Side-chain swaps in a nanobody designed against MraZ

The target is the transcriptional regulator MraZ from an unclassified Chloroflexota bacterium.

Target sequence: MFIGSYEHTIDVKGRMAVPSRFREQLGEVMYVTRWLDKCLALYPESEFKKISDKLAALSQADVNARNFRRLFFSEATEVVPDKQGRINIAARLRQFAGISADDAQVIVVGVDNYIEIWALDAWNEAQDAVEENADSMAESLAKLGVF

Starting nanobody, numbered sequentially along the chain: EVQLVESGGGLVQPGGSLRLSCAASGRTSTTSMMAWFRQAPGQEREFVAGIFVHLGFTLYADSVRGRFTNSRDNSKNTLYLQMNSLRAEDTAVYYCAAQVVALFGNNTGELAYNYWGQGTLVTVSS

Here is the predicted structure of the unmutated complex.
């Protein structure tokens, strides 16, 4: 279970230290890919395999499934932490997430079974938007039985 | 706040085509997904097509797959729905919707969307 958020930086070589609270749960091999918001998803190997298995079971005739599989896997990178516990975030993934070479401030967010990596300014904007929509989102979650 | 304004609805014969537009303004930088829904009289609002704004990945309802094309012009913050081979059952008010932050799970349900346009009427005469 990944819980909490941690401000980190990405260095000029594109490396990011993995928060110490997350390292044991992530294991030796991890996967980084684009996600649904303007952020990256970081998966432990076991969780990435669960997603891979679910996508492999989808019908090849389903155009949505076929396109999502292509998009999800084509941008995924396997990463292994170095001796200092840093992982390389590919330049194309940094560009997608809006992580600037000049201001590489990020926030690393635990989301139960996976981790999100956000540019700090994108995270702050997203959180402001959530706060502005809190009543509507609470109502939606109540209708889904979350509350 | 995000404001959504639909246009391009009208009367068309079966087999014809229409192109709907949805112009987004306001805090559009935090929008994760934009979608088209439609509602026929006496029916619940149903998902038609959506696009994950940052991924560019598009989803379609089975009933419109192959006939409708969803696309987005990021420079204009405008979502388009090209509707071809129109049928009488496509007659509905079409709504543009936007999702502020991606909700995990069902992105084809109307509860996932925070902002809605006023709608544009599409009539396909039989």
């Amino acid at each position: 279970m990944f819980i909490g958020s941690y401000e980190h930086t990405i260095d000029v070589k594109g490396r990011m230290a993995v928060p110490s609270r997350f390292r044991e749960q992530l294991g030796e091999v991890m996967y980084v890919t684009r996600w649904l918001d303007k952020c990256l998803a970081l998966y432990p190997e076991s969780e990435f395999k669960k997603i891979s298995d679910k996508l492999a079971a989808l019908s090849q005739a389903d155009v949505n499934a076929r396109n999502f599989r292509r998009l999800f896997f084509s941008e995924a990178t396997e990463v292994v932490p170095d001796k200092q516990g840093r992982i390389n975030i590919a330049a194309r993934l940094r560009q997608f997430a809006g992580i600037s070479a000049d201001d590489a401030q990020v926030i690393v967010v635990g989301v139960d079974n996976y981790i999100e990596i956000w540019a700090l300014d994108a995270w702050n904007e997203a959180q402001d938007a959530v706060e502005e929509n809190a009543d509507s989102m609470a109502e939606s979650l109540a209708k889904l039985g979350v509350f | 706040e995000v404001q959504l304004v639909e246009s391009g609805g009208g009367l068309v014969q079966p087999g014809g085509s229409l192109r709907l537009s949805c112009a987004a303004s306001g805090r559009t930088s935090t929008t994760s997904m934009m979608a088209w829904f439609r509602q026929a009289p006496g029916q619940e609002r149903e998902f038609v097509a959506g696009i994950f704004v940052h991924l560019g990945f598009t989803l379609y309802a089975d009933s419109v797959r192959g006939r409708f094309t969803n696309s987005r012009d990021n420079s204009k913050n405008t979502l388009y729905l090209q509707m071809n081979s129109l049928r009488a059952e496509d007659t509905a008010v079409y709504y543009c919707a936007a999702q502020v932050v991606a909700l995990f799970g069902n992105n084809t349900g109307e509860l996932a969307y925070n902002y809605w346009g006023q709608g544009t009427l599409v009539t396909v005469s039989s």

All structures and binding effects described here come from computational prediction, not laboratory measurement.

The first variant swaps binder alanine 102 to aspartate: predicted binding deteriorates sharply versus the starting design. Ala102, in CDR3, rests against target Leu36 and makes a backbone hydrogen bond to target Asp37. With aspartate, no reliable binding arrangement emerges, plausibly because a negative charge suits neither a hydrophobic nor an acidic neighbour. The start remains the working design.

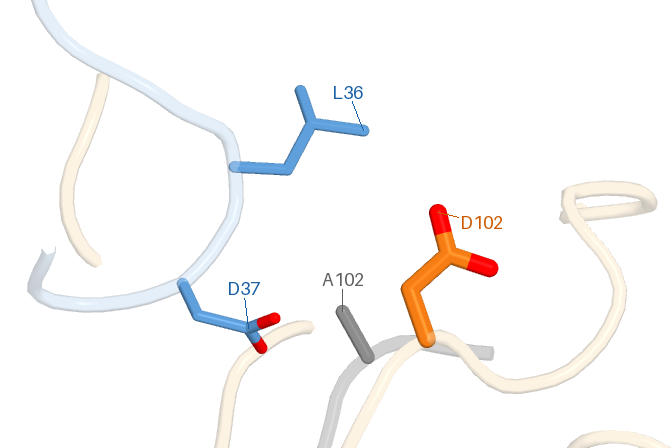
Alanine 102 to aspartate beside target Leu36 and Asp37, with the old side chain gray, the new one orange and target residues blue. In every panel, a dashed line is a polar contact in that particular model; only those that persist from model to model count as bonds in the text.

Computed against the working design, asparagine 107 to tryptophan in CDR3 is positive for binding. Neither side chain touches the target consistently, so direct contact does not explain the gain. Elsewhere, binder Ser32 settles against target Asp37, binder Arg65 hydrogen-bonds to target Asn64, and binder Phe57 trades target Asn64 for Leu71. Trp107 is carried forward.

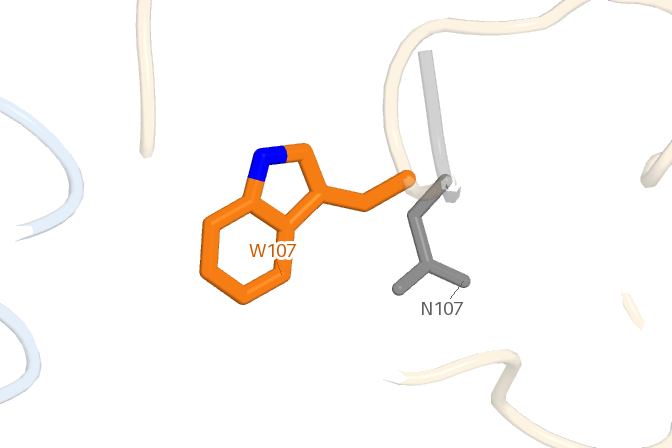
Asparagine 107 to tryptophan, with no target residue near enough to draw.

In the leucine 59 to histidine variant, the binder's predicted hold is weaker. Both side chains at this CDR2 position meet target Asn64. Binder Trp107 gains contact with target Phe68 while binder Ser32 loses its packing against target Asp37, a trade that offers no clear explanation. The swap is dropped.

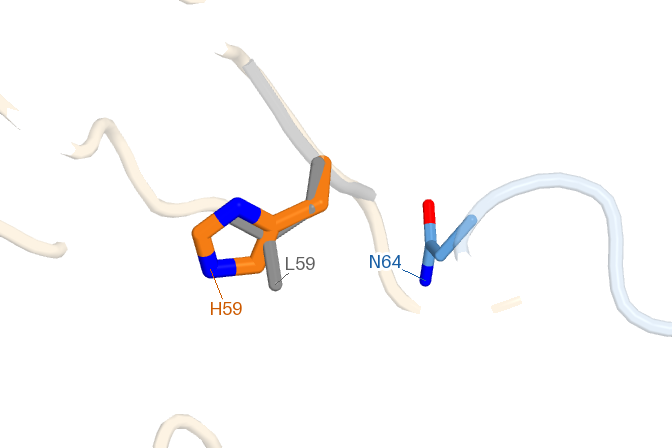
Leucine 59 to histidine beside target Asn64.

Leucine 55 to aspartate: modelled binding falls far below the working design. Binder Leu55, in CDR2, nestles among target Arg34, Trp35, Leu36, Leu71 and Phe96. Aspartate yields no dependable complex, probably because burying a charge in this largely hydrophobic pocket is costly. Leucine stays.

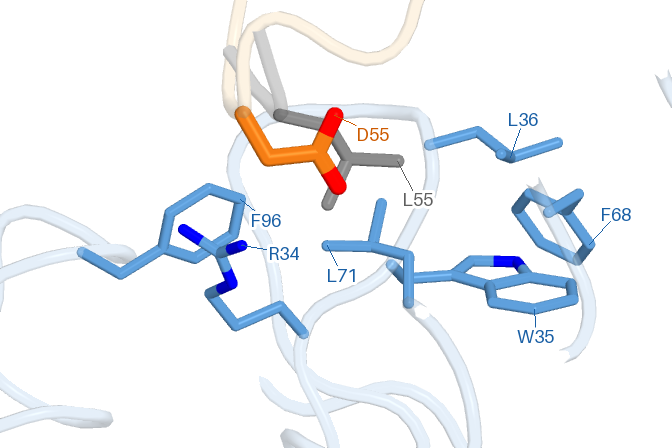
Leucine 55 to aspartate, overlaid on the earlier pose, among target Arg34, Trp35, Leu36, Phe68, Leu71 and Phe96.

Computed together, histidine 54 to tyrosine and leucine 55 to glutamine are strongly negative for binding. Binder His54 lies against target Asp37, Lys38 and Phe96, beside the leucine's pocket. The variant cannot be placed with confidence and is discarded. A polar group in that pocket is again a likely cause, though tyrosine may contribute.

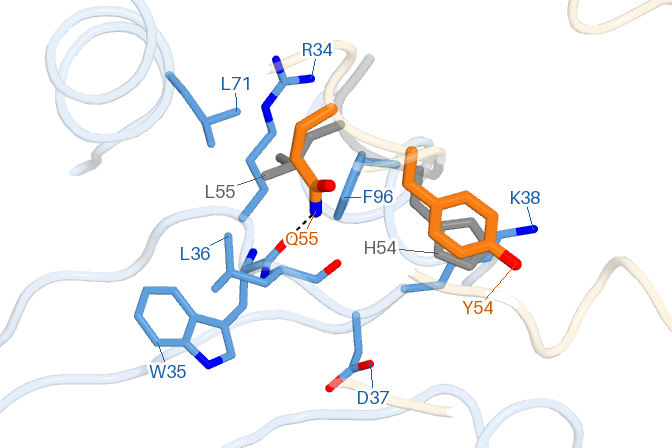
Histidine 54 to tyrosine and leucine 55 to glutamine near target Trp35, Leu36, Asp37, Lys38 and Phe96.

With leucine 59 to tyrosine and alanine 112 to methionine, the binder's predicted hold is stronger. Tyr59 keeps the contact with target Asn64, and CDR3 position 112 has no stable partner before or after. Binder Val100, Trp107 and Leu111 gain contacts with target Asn133, Phe68 and Leu144, respectively, while binder Ser32 and Asn114 lose some packing. CDR3 may sit better, but neither swap can be credited alone. Both join the working design.

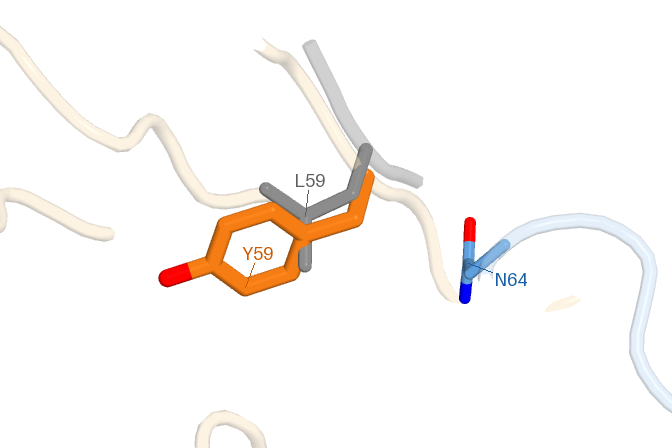
Leucine 59 to tyrosine beside target Asn64.

Leucine 111 to glycine and tyrosine 115 to lysine, both in CDR3: predicted binding holds about steady. Glycine gives up leucine's contacts with target Lys143 and Leu144 but makes a backbone hydrogen bond to target Ser140. Lysine preserves tyrosine's hydrogen bond and packing with target Asn133. Binder Met112 now reaches target Leu144, perhaps compensating for the missing leucine. Neither swap is kept.

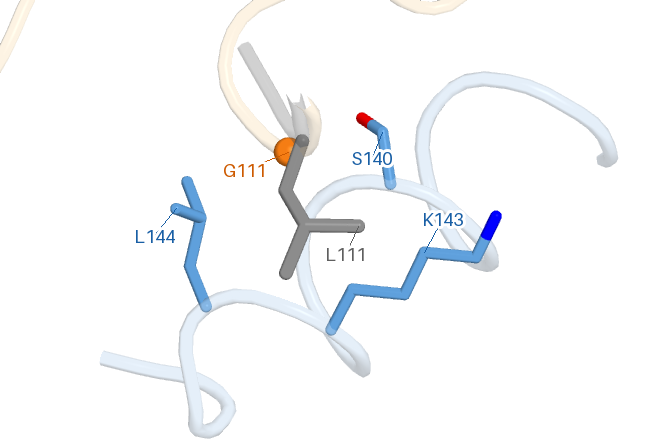
Leucine 111 to glycine near target Ser140, Lys143 and Leu144.

For leucine 55 to valine, tyrosine 59 to leucine, phenylalanine 104 to serine and asparagine 114 to threonine, the computed outcome is heavily negative. In the working design, CDR3's Phe104 covers target Trp35, Leu36 and Phe68, and binder Asn114 hydrogen-bonds to target Ser140. The variant finds no convincing fit and is dropped. Shrinking positions 55 and 104 may leave the hydrophobic patch underfilled, but the four effects cannot be separated.

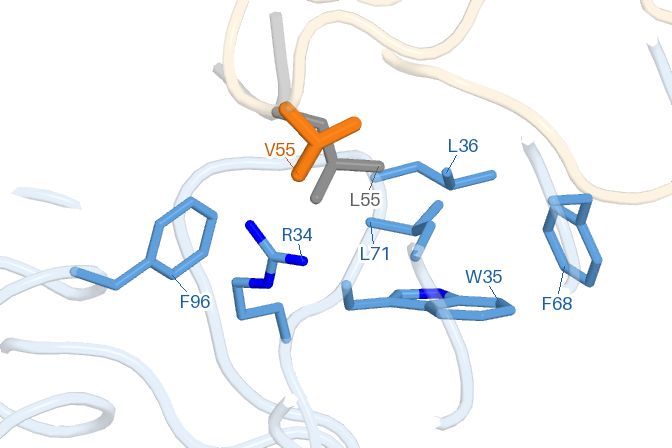
Leucine 55 to valine among target Arg34, Trp35, Leu36, Phe68, Leu71 and Phe96.

In the variant with arginine 27 to proline, phenylalanine 57 to valine, valine 101 to threonine and phenylalanine 104 to tyrosine, the expected hold is much weaker. Beforehand, binder Arg27 and Val101 only graze the target, whereas CDR2's Phe57 leans on target Asn67, Phe68 and Leu71. Afterward, the binder's placement is uncertain. Losing that ring, adding hydroxyls near hydrophobic surfaces or constraining CDR1 with proline could each matter. None is retained.

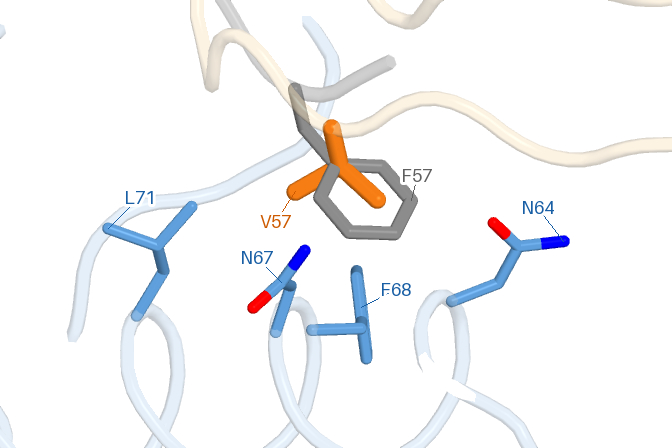
Phenylalanine 57 to valine near target Asn64, Asn67, Phe68 and Leu71.

Phenylalanine 104 to leucine and tryptophan 107 to histidine: modelled binding deteriorates versus the working design. Leu104 merely brushes target Trp35 and Leu36, and both positions lose target Phe68. This suggests that large aromatics cover the patch better, and the working design keeps them.

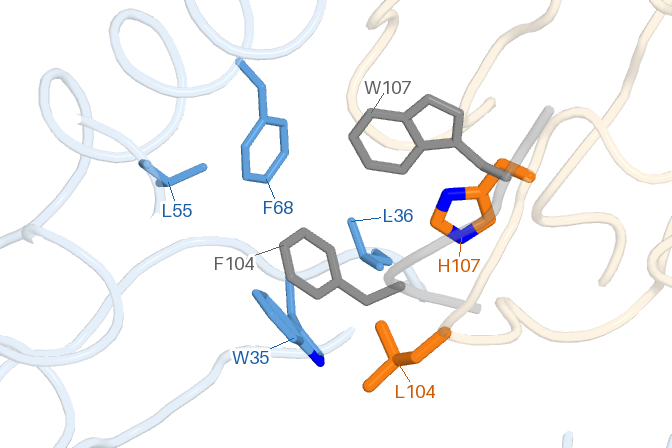
Phenylalanine 104 to leucine and tryptophan 107 to histidine near the target's Trp35, Leu36, Leu55 and Phe68.

Computed against the working design, threonine 28 to arginine with valine 101 to isoleucine is essentially flat for binding. Both original residues make only glancing contacts. Arg28, in CDR1, meets target Glu132 and forms a salt bridge with target Asp128, while Ile101, in CDR3, presses against target Val130 and Met137. Extra contacts need not improve a prediction, and neither swap is adopted.

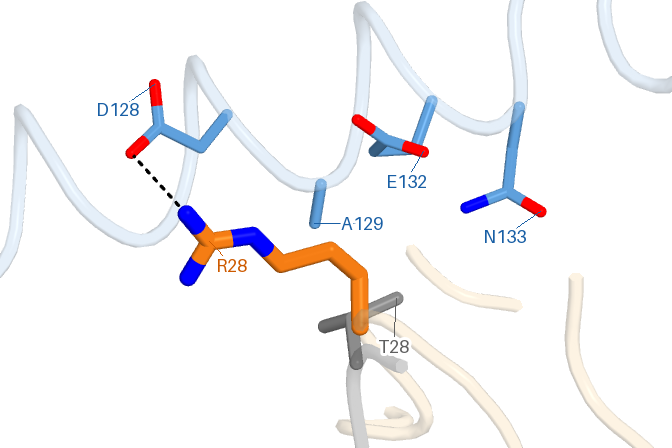
Threonine 28 to arginine near target Asp128, Ala129, Glu132 and Asn133.

With threonine 30 to serine and leucine 55 to tryptophan, the predicted hold is weaker. Ser30, in CDR1, loses threonine's hydrogen bond to target Glu125. Trp55 keeps most of leucine's partners but exchanges target Phe96 for Phe68 and Phe72. The lost bond or the added bulk could be responsible, and both swaps are set aside.

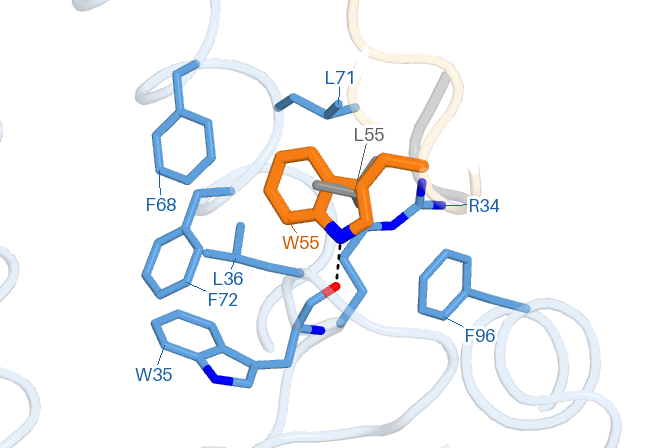
Leucine 55 to tryptophan among target Trp35, Leu36, Phe68, Leu71, Phe72 and Phe96.

Phenylalanine 57 to arginine, tyrosine 59 to proline, valine 100 to leucine and leucine 111 to isoleucine: predicted binding drops steeply. The original CDR2 pair touches target Asn64, Asn67, Phe68 and Leu71, and the CDR3 pair touches target Asn133, Lys143 and Leu144. No trustworthy complex remains, perhaps because arginine brings charge to a hydrophobic surface or proline distorts the backbone. The working design stands.

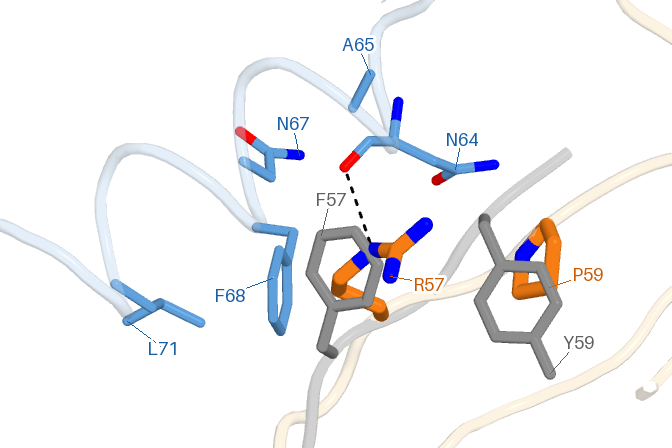
Phenylalanine 57 to arginine and tyrosine 59 to proline near target Asn64, Asn67, Phe68 and Leu71.

Computed as a set, histidine 54 to phenylalanine, tyrosine 59 to leucine, leucine 111 to histidine and asparagine 114 to glutamine are negative for binding. Phe54 adds target Phe96, and Leu59 still meets target Asn64. His111 loses target Leu144 but bonds through its backbone to target Ser140, while Gln114 leaves that serine for target Asn133. These mixed changes point to no single cause, and all are dropped.

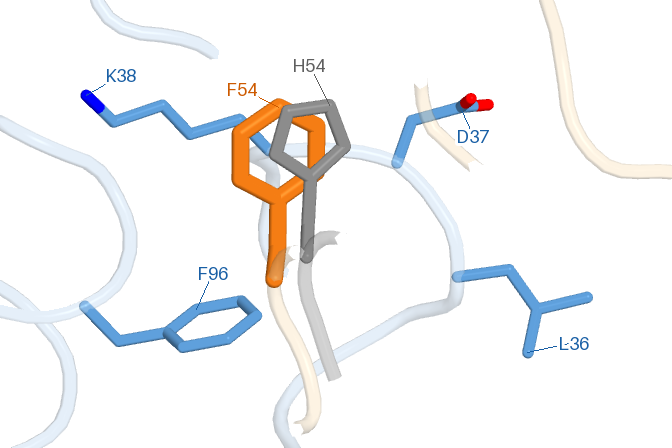
Histidine 54 to phenylalanine near target Leu36, Asp37, Lys38 and Phe96.

In the variant with phenylalanine 52 to leucine, leucine 111 to phenylalanine, asparagine 114 to glycine and tyrosine 115 to lysine, the predicted hold is stronger. CDR2 position 52 shifts from target Leu36 to Phe68. Phe111 retains target Lys143 and Leu144, and both it and Gly114 make backbone hydrogen bonds to target Ser140. Lys115 lets go of target Asn133, which gains a backbone hydrogen bond with binder Val2. A closer fit around that serine may help, though no swap is isolated. All four are kept.

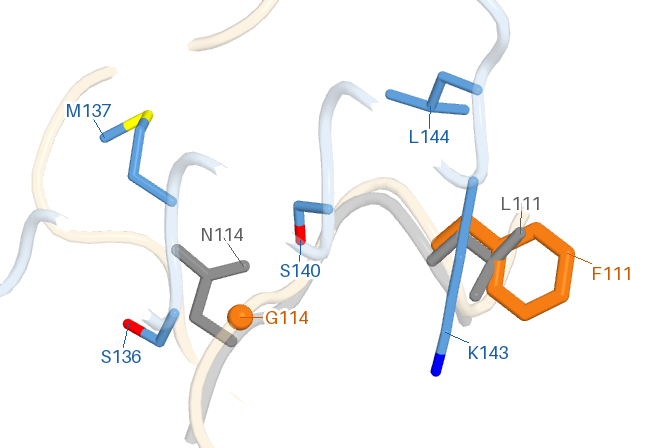
Leucine 111 to phenylalanine and asparagine 114 to glycine near target Ser136, Met137, Ser140, Lys143 and Leu144.

The best design overall thus carries Leu52, Tyr59, Trp107, Phe111, Met112, Gly114 and Lys115. It has a confidently modelled interface and is predicted to bind far better than the start.

Final sequence: EVQLVESGGGLVQPGGSLRLSCAASGRTSTTSMMAWFRQAPGQEREFVAGILVHLGFTYYADSVRGRFTNSRDNSKNTLYLQMNSLRAEDTAVYYCAAQVVALFGNWTGEFMYGKWGQGTLVTVSS

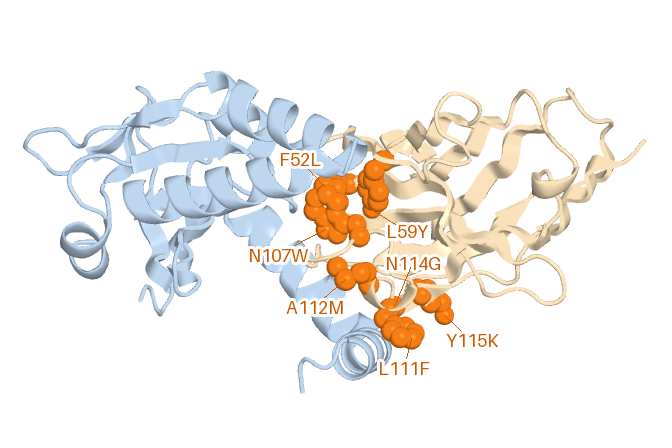
The final complex, with the target pale blue, the binder pale orange and side chains that differ from the start as orange spheres.

The predictions favor a binder that covers the hydrophobic patch formed by target Trp35, Leu36, Phe68, Leu71 and Phe96. Leucine at binder position 55 is the clearest preference, since every variant replacing it fares worse. Phenylalanines at 57 and 104 and tyrosine at 59 also appear useful, although that evidence comes from combined swaps. Tryptophan at 107 helps on its own, and small, uncharged alanine suits position 102.

Along the target helix bearing Ser140, Lys143 and Leu144, the predictions favor CDR3 backbone hydrogen bonds with hydrophobic support from binder positions 111 and 112, though side chains at 111 and 115 seem more negotiable. They argue against polar or charged residues at binder position 55, histidine at 59, aspartate at 102, and shrinking the aromatics at 57, 104 and 107.